# Reshaping an antibody against the UPF0102 protein A2Y22_02445

We start with an antibody Fv whose heavy-chain loops lie along a helical face of its target, UPF0102 protein A2Y22_02445 from Eubacteriales.

Target: MNKRKIGGEAEEVAAKYLESKGYKIVEKNYNCSFGEIDIIARKDGFFIFIEVKYRRDLSYGYPVEAVTYSKQKVIRKVATLYIKHKNLIFEKNFRFDVVGILGELEFPTISLIENAF

Starting design: VH: QVQLVQSGAEVKKPGASVKVSCRASGYTFLFDGNSWVRQAPGQGLEWMGWILAMFWVTDYSQKLQGRVTMTTDTSTNTVYMELRTLQSDDTAVYYCARTDLDDDKEPDGDTFDVWGQGTTVTVSS VL: DVVMTQSPLSLPVTLGQPASISCRSSQSLVNKSGHTYLNWFQQGPGQSPRRLIYKKSKRDSGVPDRFSGSGSGTDFTLKISRVEAEDVGVYYCMQSTDFTTTFGGGTKVEIK

Predicted complex (target, then binder):
């Protein structure tokens, strides 16, 4: 199984879920030399950076618990670069969310942690 | 013009703490990081750590982890470096330097291109 | 941690002659996009360090063209084509490939 294809399918599942919760997707898979952000969205006056974590089972803990402190730092640095390059200095509210997806992608259990870090 | 201006020299006893300030002017403080580098007498440059004011990101050298804290005051464009539990071998000149997030899409970087004048910290009994 | 090793530690030079300083890293400094995050600094007596070269071979603004940087993923060289009196001081290489930074031990350049 291609991990990139599975990861892309999980991110699409996350994006649809977020839209159902009132998120407006701005961009997916923003990359730079030192990291990436899975989903960038807007909701309720916030500009939101979202990490998607997928687990088929609980072998490695719950998906939202998988975002390490080191990964959080990377995401914060990439977000800073995004804000700089997109001239988003006038936005006042930024937030970091985590979408956890557990189980088979056909019928997943999805959790959303707003302001996760 | 881009400048980093540091606080004045300090004399401390072993076991004390020191807090050095670095005020930035002439550039956007929020998007750029700031590194601290020290140089003991007759020795080379030693990186201490880095702070990014946006989203409160810090990275400290392994050697100093647990003894160093860096903070910012965005209202005054000032970075602070605090070193605790001082020992005689912490005697050094302490420099701040601009450290941008270097992006592959911008060929010219702002990393360590601007340095403060240095702050001498002397630790003696 | 990335270890940066400079040689020589001391480099006596003759005015008008070329000089060369070596720097080696314990791991590749090339990122995913192909950029090499190796920098060179000069520190004159009693002065703050001054950046000369960034991203392996790019000269900083105001740096004379007699300074050049070159190298590959772990082995780097700073060259001064014709040494001038103002070139004395200690030269440092530095890596900044990730969230940490490491300096080489320095090379003291002195006029013979």
């Amino acid at each position: 199984m291609n991990k990139r294809k599975i990861g892309g399918e999980a991110e699409e599942v996350a994006a649809k879920y977020l839209e159902s919760k009132g998120y407006k997707i701005v961009e997916k898979n923003y990359n730079c030399s030192f990291g990436e952000i899975d989903i960038i969205a807007r909701k309720d006056g916030f500009f939101i950076f979202i990490e998607v974590k997928y687990r088929r089972d609980l072998s490695y803990g719950y998906p939202v618990e998988a975002v390490t402190y080191s990964k959080q730092k990377v995401i914060r640095k990439v977000a800073t670069l995004y804000i700089k390059h997109k001239n988003l200095i006038f936005e006042k509210n930024f937030r970091f969310d985590v979408v956890g997806i557990l189980g088979e992608l056909e019928f997943p259990t999805i959790s959303l942690i707003e302001n996760a870090f | 013009q881009v400048q980093l201006v540091q606080s004045g020299a300090e004399v401390k006893k072993p076991g004390a703490s020191v807090k050095v300030s670095c005020r930035a002017s002439g550039y956007t403080f929020l998007f750029d990081g700031n590194s601290w580098v020290r140089q003991a007498p007759g020795q080379g440059l030693e990186w201490m750590g880095w702070i990014l004011a946006m989203f409160w990101v810090t990275d400290y050298s392994q050697k100093l982890q647990g003894r160093v804290t860096m903070t910012t005051d965005t209202s005054t464009n000032t970075v602070y470096m605090e070193l605790r539990t001082l020992q005689s071998d912490d005697t050094a000149v302490y420099y701040c330097a601009r450290t941008d997030l270097d992006d592959d899409k911008e060929p010219d970087g702002d990393t360590f291109d601007v340095w403060g004048q240095g702050t001498t910290v002397t630790v003696s009994s | 941690d990335v270890v940066m090793t400079q040689s020589p530690l001391s480099l006596p030079v003759t005015l008008g002659q070329p000089a060369s300083i070596s720097c080696r890293s314990s791991q590749s400094l090339v990122n995913k996009s192909g950029h090499t995050y190796l920098n060179w600094f000069q520190q004159g007596p009693g002065q703050s360090p001054r950046r000369l070269i960034y991203k392996k071979s790019k000269r900083d603004s105001g740096v004379p063209d007699r300074f050049s940087g070159s190298g590959s993923g772990t082995d780097f060289t700073l060259k001064i084509s014709r040494v001038e009196a103002e070139d004395v001081g200690v030269y440092y290489c530095m890596q900044s490939t990730d969230f940490t930074t490491t300096f080489g031990g320095g090379t003291k350049v002195e006029i013979k």

Every interface here is modelled, and every effect on binding is computed from those models rather than measured. Antibody residues carry HC or LC for the heavy or light chain, each numbered sequentially; residues without a prefix are the target's.

HC Phe55 lies against Arg76, Ala79 and Ile83 and reaches the strand residues Phe94 and Phe96. HC Leu101 meets Phe34 and Thr80, while heavy-chain aspartates pair with Lys73, Lys77 and Lys84. We compare each design with its parent, the best design so far.

## Design 1: HC Phe31→Leu, HC Val57→Ser, HC Lys105→Arg

HC Phe31 rests on Ile83, Lys84 and Ile89, and HC Val57 on Lys73, Arg76 and Lys77. HC Lys105 grazes Tyr30 and Asn31.

Predicted binding is about unchanged, so we keep the parent. Leucine covers the same patch, serine retains only Arg76, and arginine hydrogen-bonds to the Asn31 backbone. Gains and losses may cancel.

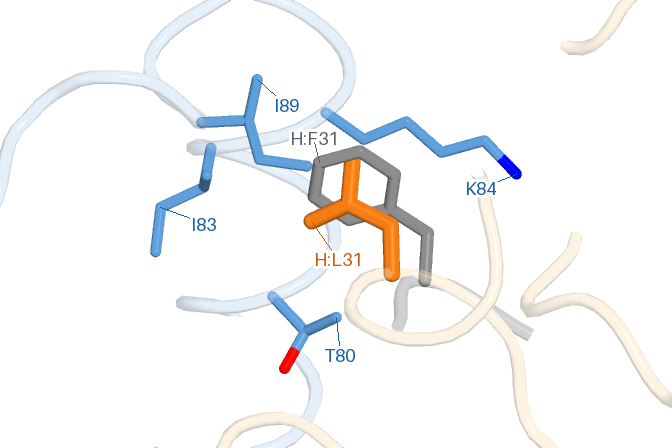
HC Phe31→Leu beside Ile83, Lys84 and Ile89, with the old side chain gray, the new one orange and target residues blue. In every panel, a dashed line is a polar contact in that particular model; the description keeps to bonds found in a majority of the models.

## Design 2: HC Phe55→Leu, HC Leu101→Phe, LC Phe99→Gln

HC Phe55 spans helix and strand, HC Leu101 touches Phe34 and Thr80, and LC Phe99 leans on Lys77.

These substitutions are expected to hurt. The new phenylalanine adds Lys77 and Leu81, but leucine misses Phe94 and glutamine leaves Lys77. The lost aromatic packing probably outweighs the gain.

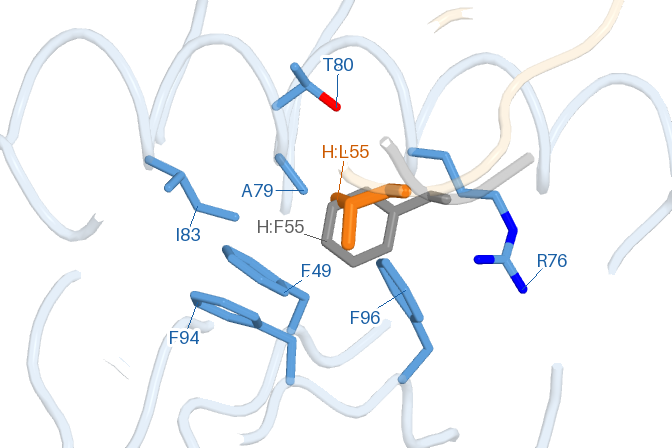
HC Phe55→Leu among Arg76, Ile83, Phe94 and Phe96.

## Design 3: HC Thr58→Ile, HC Asp103→Ser, LC Lys32→Arg

The HC Thr58 backbone hydrogen-bonds to Lys73, HC Asp103 contacts Leu81 and His85, and LC Lys32 has no stable partner.

The combination is predicted to boost binding and becomes the parent. Isoleucine keeps the backbone bond, and serine only brushes Ser33. Arginine hydrogen-bonds to Asn31 and the Gly35 backbone and forms a salt bridge with Glu36. Its broad guanidinium group may explain the gain, though it is not tested alone.

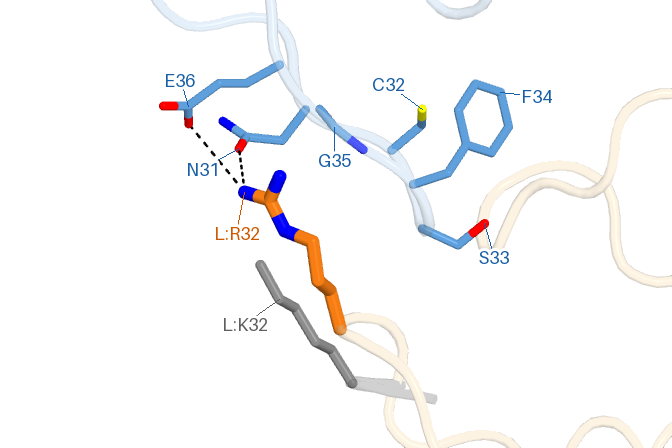
LC Lys32→Arg beside target Asn31, Ser33, Gly35 and Glu36.

## Design 4: HC Phe55→Tyr, HC Leu101→Met, HC Ser103→Lys

HC Phe55 occupies the pocket lined by Ala79, Ile83, Phe94 and Phe96. HC Leu101 now rests on Thr80, and HC Ser103 skims Ser33.

We expect this set to hurt. Methionine adds Phe34 and Lys77 and lysine finds no partner, while tyrosine leaves the pocket, merely grazing Arg76. Its hydroxyl is probably costly to bury there.

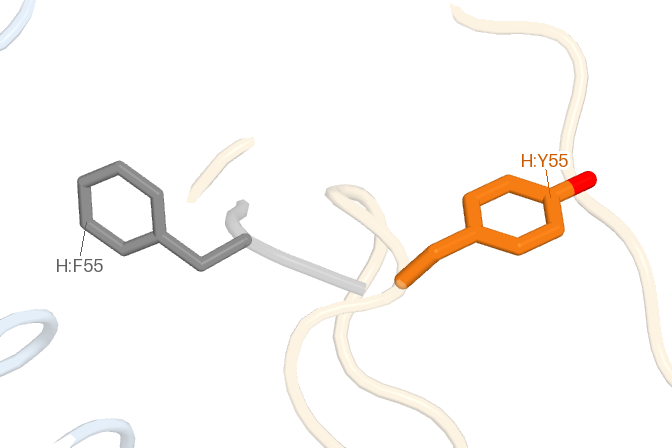
HC Phe55→Tyr, with the parent laid onto the new pose.

## Design 5: HC Trp50→Ile, HC Phe55→Gln, HC Trp56→Gln

HC Trp50 lies against Lys77, HC Phe55 fills the pocket, and HC Trp56 brushes Arg76.

The substitutions are predicted to diminish binding sharply. The antibody cannot be placed reliably, so we have no new contacts to read. Removing so much aromatic surface may leave this loop without an anchor.

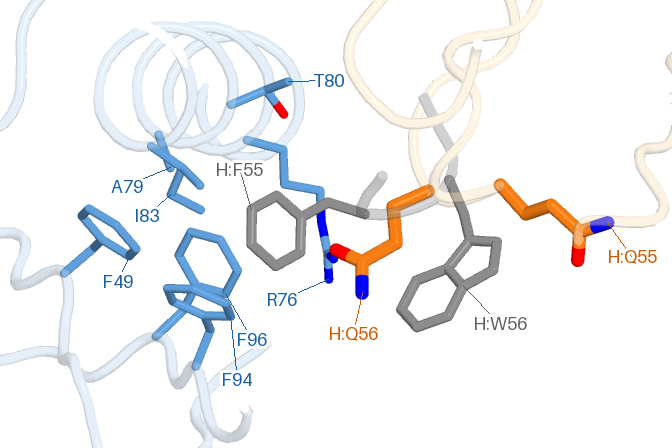
HC Phe55→Gln and HC Trp56→Gln laid onto the parent's pose, near Arg76, Ile83 and Phe94.

## Design 6: HC Thr28→Trp, HC Phe55→Ser, HC Asp102→Leu

HC Thr28 and HC Asp102 lightly touch Ile89 and Leu81 respectively, and HC Phe55 sits in the pocket.

This is expected to hurt badly. Leucine gains Leu81, Lys84 and His85, but neither the new tryptophan nor serine holds the target. HC Trp56 moves against Arg76, Ile83 and Phe94, apparently a poor stand-in for the missing ring.

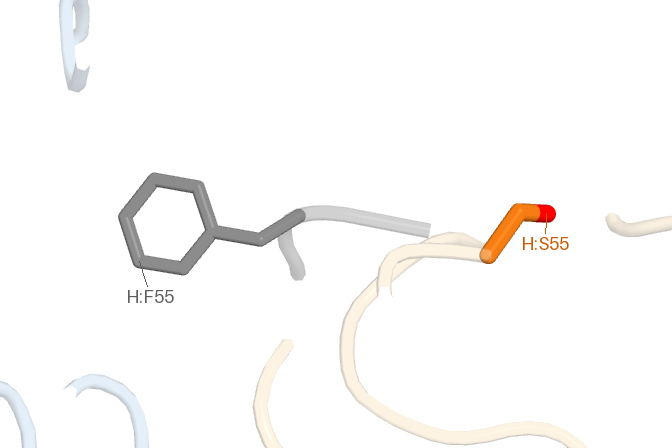
HC Phe55→Ser, with the parent superimposed on the new pose.

## Design 7: HC Phe55→Gln, HC Val57→Glu, HC Lys105→Phe

Beside the pocket holding HC Phe55, HC Val57 lies across Lys73, Arg76 and Lys77. HC Lys105 just reaches His85.

Predicted binding falls steeply. Glutamate forms salt bridges with Lys73 and Arg76, and the new phenylalanine meets His85, but glutamine disengages. Added charge pairs seemingly cannot repay the lost hydrophobic burial.

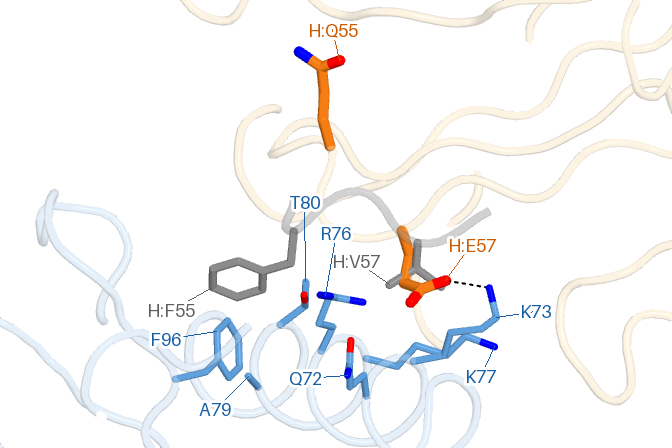
HC Val57→Glu and HC Phe55→Gln near Lys73, Arg76, Lys77 and Phe96.

## Design 8: HC Phe55→Leu, HC Lys105→Asn, HC Glu106→Tyr

HC Phe55 extends to Phe94 and Phe96, while HC Lys105 and HC Glu106 skim His85.

Together the changes are predicted to diminish binding greatly. Leucine keeps the backbone hydrogen bond to Arg76 but again misses Phe94, and the other new residues leave His85. An underfilled pocket probably contributes.

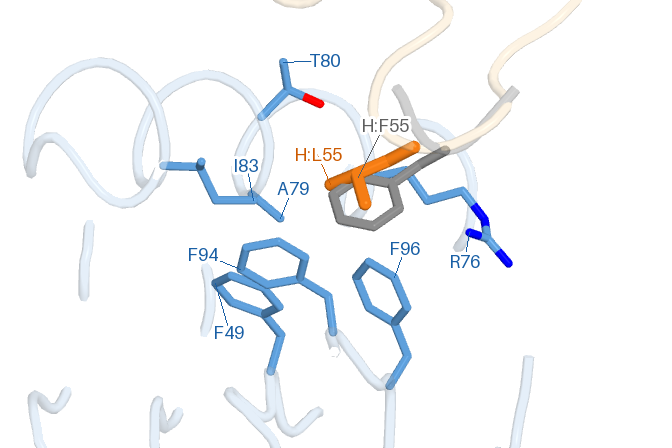
HC Phe55→Leu with Ala79, Thr80, Phe94 and Phe96.

## Design 9: HC Phe55→Leu, HC Asp104→Ser, LC Tyr37→Thr

HC Phe55 is in its pocket, and HC Asp104 and LC Tyr37 both graze target Ser33.

These changes are expected to hurt. Serine and threonine make no lasting contact, and leucine gains Thr80 while losing Phe94. That recurring loss suggests the ring's reach matters.

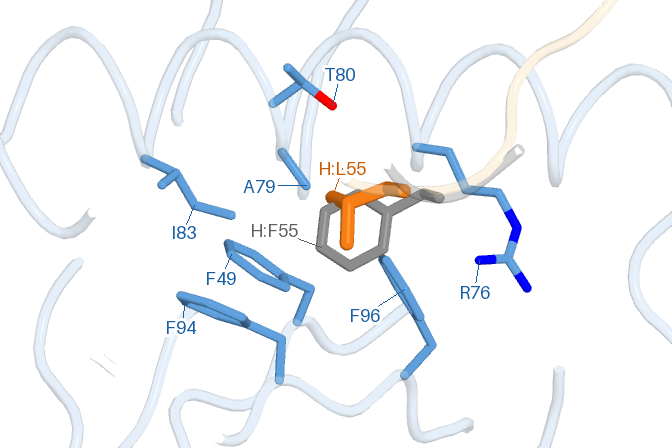
HC Phe55→Leu surrounded by Arg76, Ala79, Ile83 and Phe94.

## Design 10: HC Asp32→Ile, HC Val57→Pro, LC Arg32→Tyr

HC Asp32 pairs with Lys84, HC Val57 contacts Lys73, Arg76 and Lys77, and LC Arg32 engages the stretch from Asn31 to Glu36.

The prediction is a large loss of binding, and no trustworthy pose emerges. The substitutions remove salt-bridging charges, and proline may distort its loop, but we cannot separate these effects.

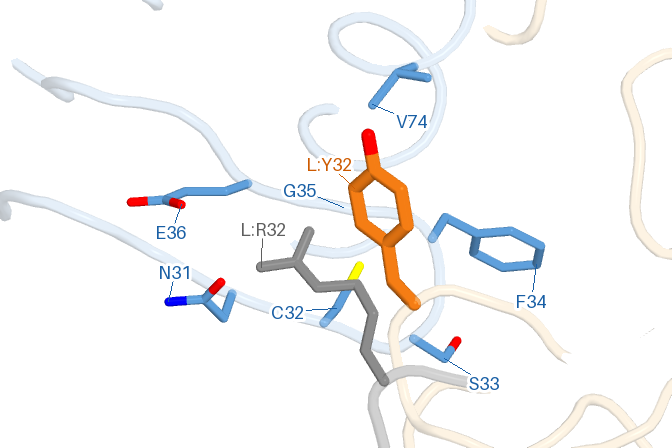
LC Arg32→Tyr with target Asn31, Ser33, Gly35 and Glu36.

## Design 11: HC Asp102→Pro, LC Arg32→Gln, LC Asp98→Asn

HC Asp102 brushes Leu81, LC Asp98 brushes Lys77, and LC Arg32 bonds with Asn31, Gly35 and Glu36.

We expect this combination to hurt severely. Proline meets Phe34 and asparagine still grazes Lys77, but glutamine loses the arginine's whole network. Being shorter and uncharged, it is a likely cause, although proline could also strain its own loop.

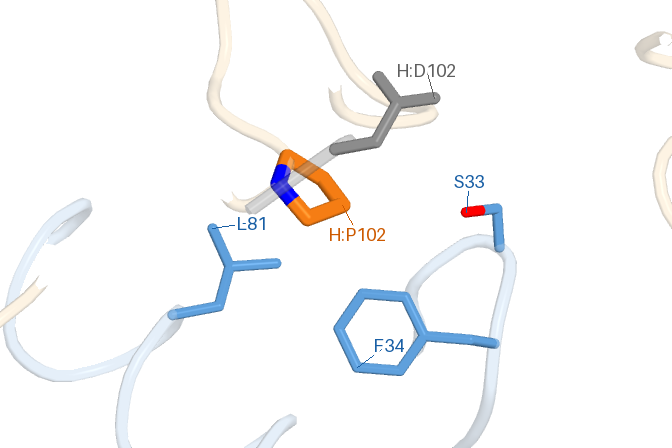
HC Asp102→Pro near Ser33, Phe34 and Leu81.

## Design 12: HC Met54→Leu, HC Leu101→Phe, HC Asp102→Ser

HC Met54 touches Thr80 and Phe94, HC Leu101 touches Thr80, and HC Asp102 skims Leu81.

This set is predicted to boost binding, and we carry it forward as the parent. Leucine keeps Thr80 and serine makes only glancing contact, while phenylalanine spreads across Phe34, Lys77, Thr80 and Leu81. The ring plausibly fills the space between target loop and helix. It packed similarly in design 2, where the accompanying substitutions may have masked a benefit.

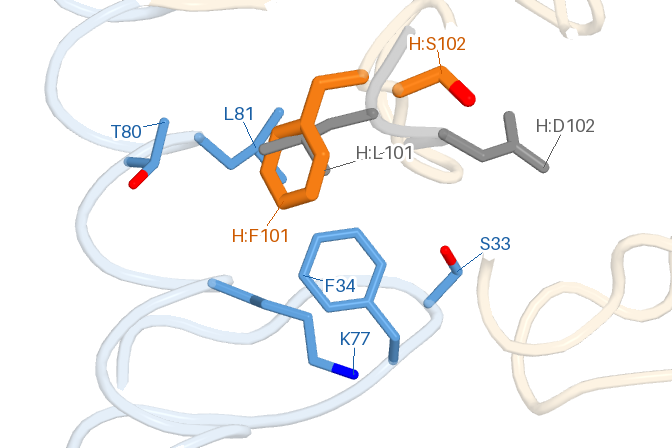
HC Leu101→Phe and HC Asp102→Ser among Phe34, Lys77, Thr80 and Leu81.

## Design 13: LC Asn31→Asp, LC Ser33→Phe, LC Asp60→Ser

LC Asn31 and LC Ser33 lightly touch the target's Ser33, and LC Asp60 has no regular partner.

The changes are expected to hurt. Yet aspartate now rests against target Ser33, phenylalanine covers Cys32 and Ser33, and serine stays clear. The contacts do not explain this loss.

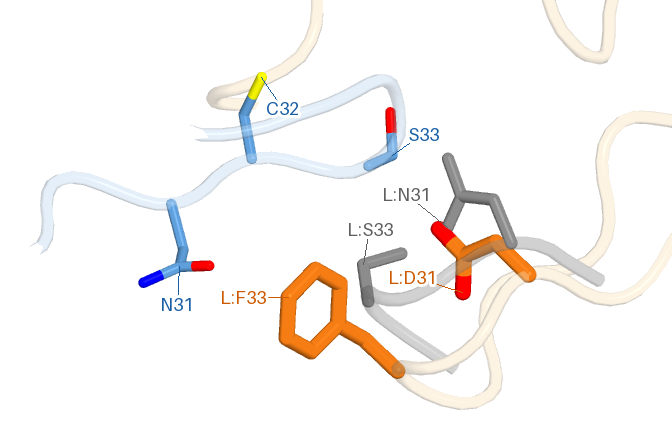
LC Ser33→Phe and LC Asn31→Asp by target Asn31, Cys32 and Ser33, with the parent laid onto the new pose.

## Design 14: HC Phe31→Leu, HC Val57→Thr, LC Ser33→Phe

In this parent, HC Phe31 contacts Ile83 and Ile89, HC Val57 contacts Arg76 and Lys77, and LC Ser33 grazes target Ser33.

The substitutions are predicted to diminish binding sharply. Phenylalanine again covers Cys32 and Ser33, leucine trades Ile83 for Lys84, and threonine shifts to Lys73. HC Phe55 and HC Ile58 lose their backbone hydrogen bonds, suggesting that their loop has slipped.

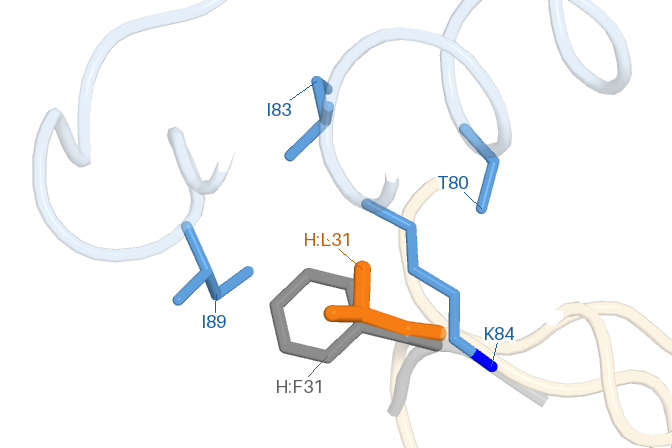
HC Phe31→Leu near Thr80, Ile83, Lys84 and Ile89.

## Design 15: HC Phe31→Leu, HC Val57→Thr, HC Pro107→Glu

HC Phe31 again starts on Ile83 and Ile89, and HC Val57 on Arg76 and Lys77. HC Pro107 makes no lasting contact.

Here too, predicted binding drops steeply. Glutamate finds no partner, leucine and threonine shift as before, and the same backbone bonds vanish. Since design 1 tolerates this leucine, suspicion falls on threonine.

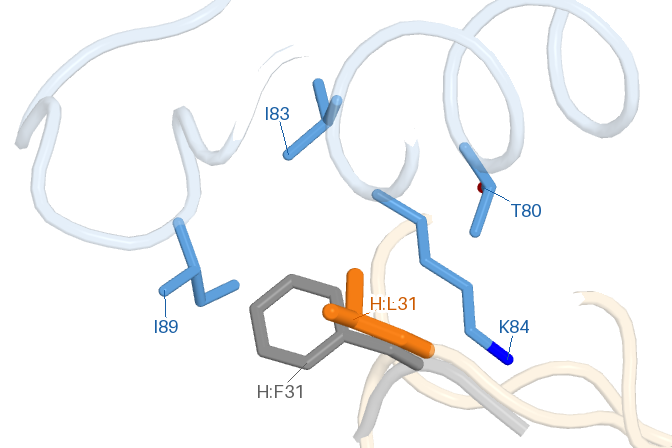
HC Phe31→Leu alongside Ile83, Lys84 and Ile89.

## Design 16: HC Leu30→Ile, HC Val57→Thr, HC Asp110→Thr

HC Val57 lies on Arg76 and Lys77, whereas HC Leu30 and HC Asp110 have no stable target partners.

This set is expected to hurt greatly. Isoleucine skims Ile89, HC Thr110 stays clear, and HC Thr57 exchanges Arg76 for Lys73. Polarity alone seems an insufficient reason, because serine is tolerated here in design 1. That serine keeps Arg76, which may be the difference.

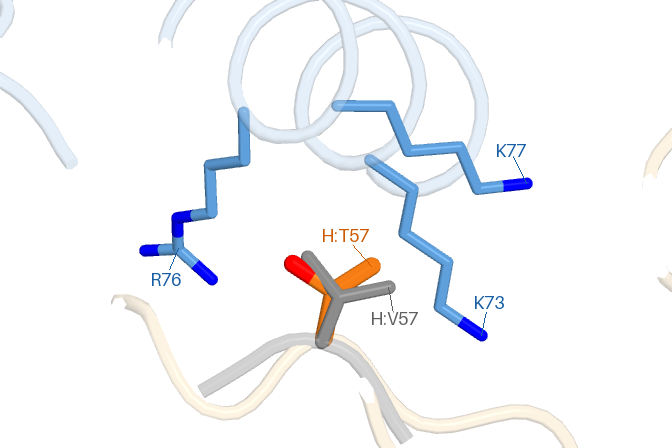
HC Val57→Thr beside Lys73, Arg76 and Lys77.

## Design 17: HC Leu52→His, HC Phe55→Asn, HC Lys105→Leu

HC Leu52 touches Lys77 and Thr80, HC Phe55 fills the pocket, and HC Lys105 hydrogen-bonds to the Asn31 backbone.

The changes are predicted to diminish binding severely. Histidine keeps only Thr80, leucine meets Cys32 and His85, and asparagine comes away from the target. Once more, a polar side chain seems unable to hold the pocket.

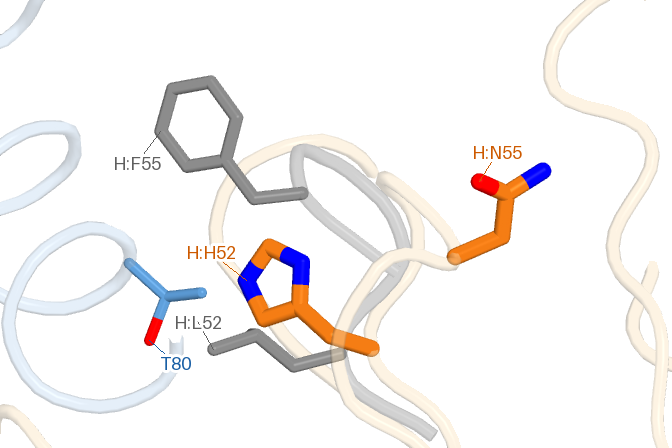
HC Phe55→Asn and HC Leu52→His near Thr80, with the parent laid onto the new pose.

## The final design and what the target wants

Design 12 is the best overall and is predicted to bind better than the start. It carries HC Thr58→Ile, HC Asp103→Ser and LC Lys32→Arg from design 3, plus HC Met54→Leu, HC Leu101→Phe and HC Asp102→Ser.

Final design: VH: QVQLVQSGAEVKKPGASVKVSCRASGYTFLFDGNSWVRQAPGQGLEWMGWILALFWVIDYSQKLQGRVTMTTDTSTNTVYMELRTLQSDDTAVYYCARTDFSSDKEPDGDTFDVWGQGTTVTVSS VL: DVVMTQSPLSLPVTLGQPASISCRSSQSLVNRSGHTYLNWFQQGPGQSPRRLIYKKSKRDSGVPDRFSGSGSGTDFTLKISRVEAEDVGVYYCMQSTDFTTTFGGGTKVEIK

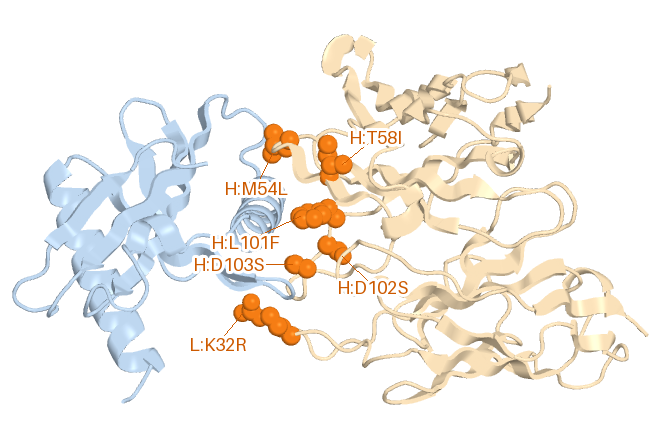
The final complex, with the target pale blue, the binder pale orange and side chains that differ from the start as orange spheres.

Because the substitutions come in groups, single-position lessons are inferences. Above all, the predictions favor phenylalanine at HC 55, reaching Phe94 and Phe96. Every design with leucine, tyrosine, serine, asparagine or glutamine there fares worse. They also favor phenylalanine at HC 101, bridging Phe34 and the helix.

Around those rings, HC Phe31, HC Trp50, HC Leu52, HC Leu54 and HC Val57 supply nonpolar packing, and the backbones of HC 55 and HC 58 bond to Arg76 and Lys73. Aspartates at HC 32, HC 59, HC 100 and LC 98 complement the target's lysines. Arginine is favored at LC 32, although its network around Glu36 is not among the final model's main contacts.

The predictions argue against threonine at HC 57, against replacing LC Arg32 with glutamine or tyrosine, and against giving up the hydrophobic pocket for extra contacts at its edges.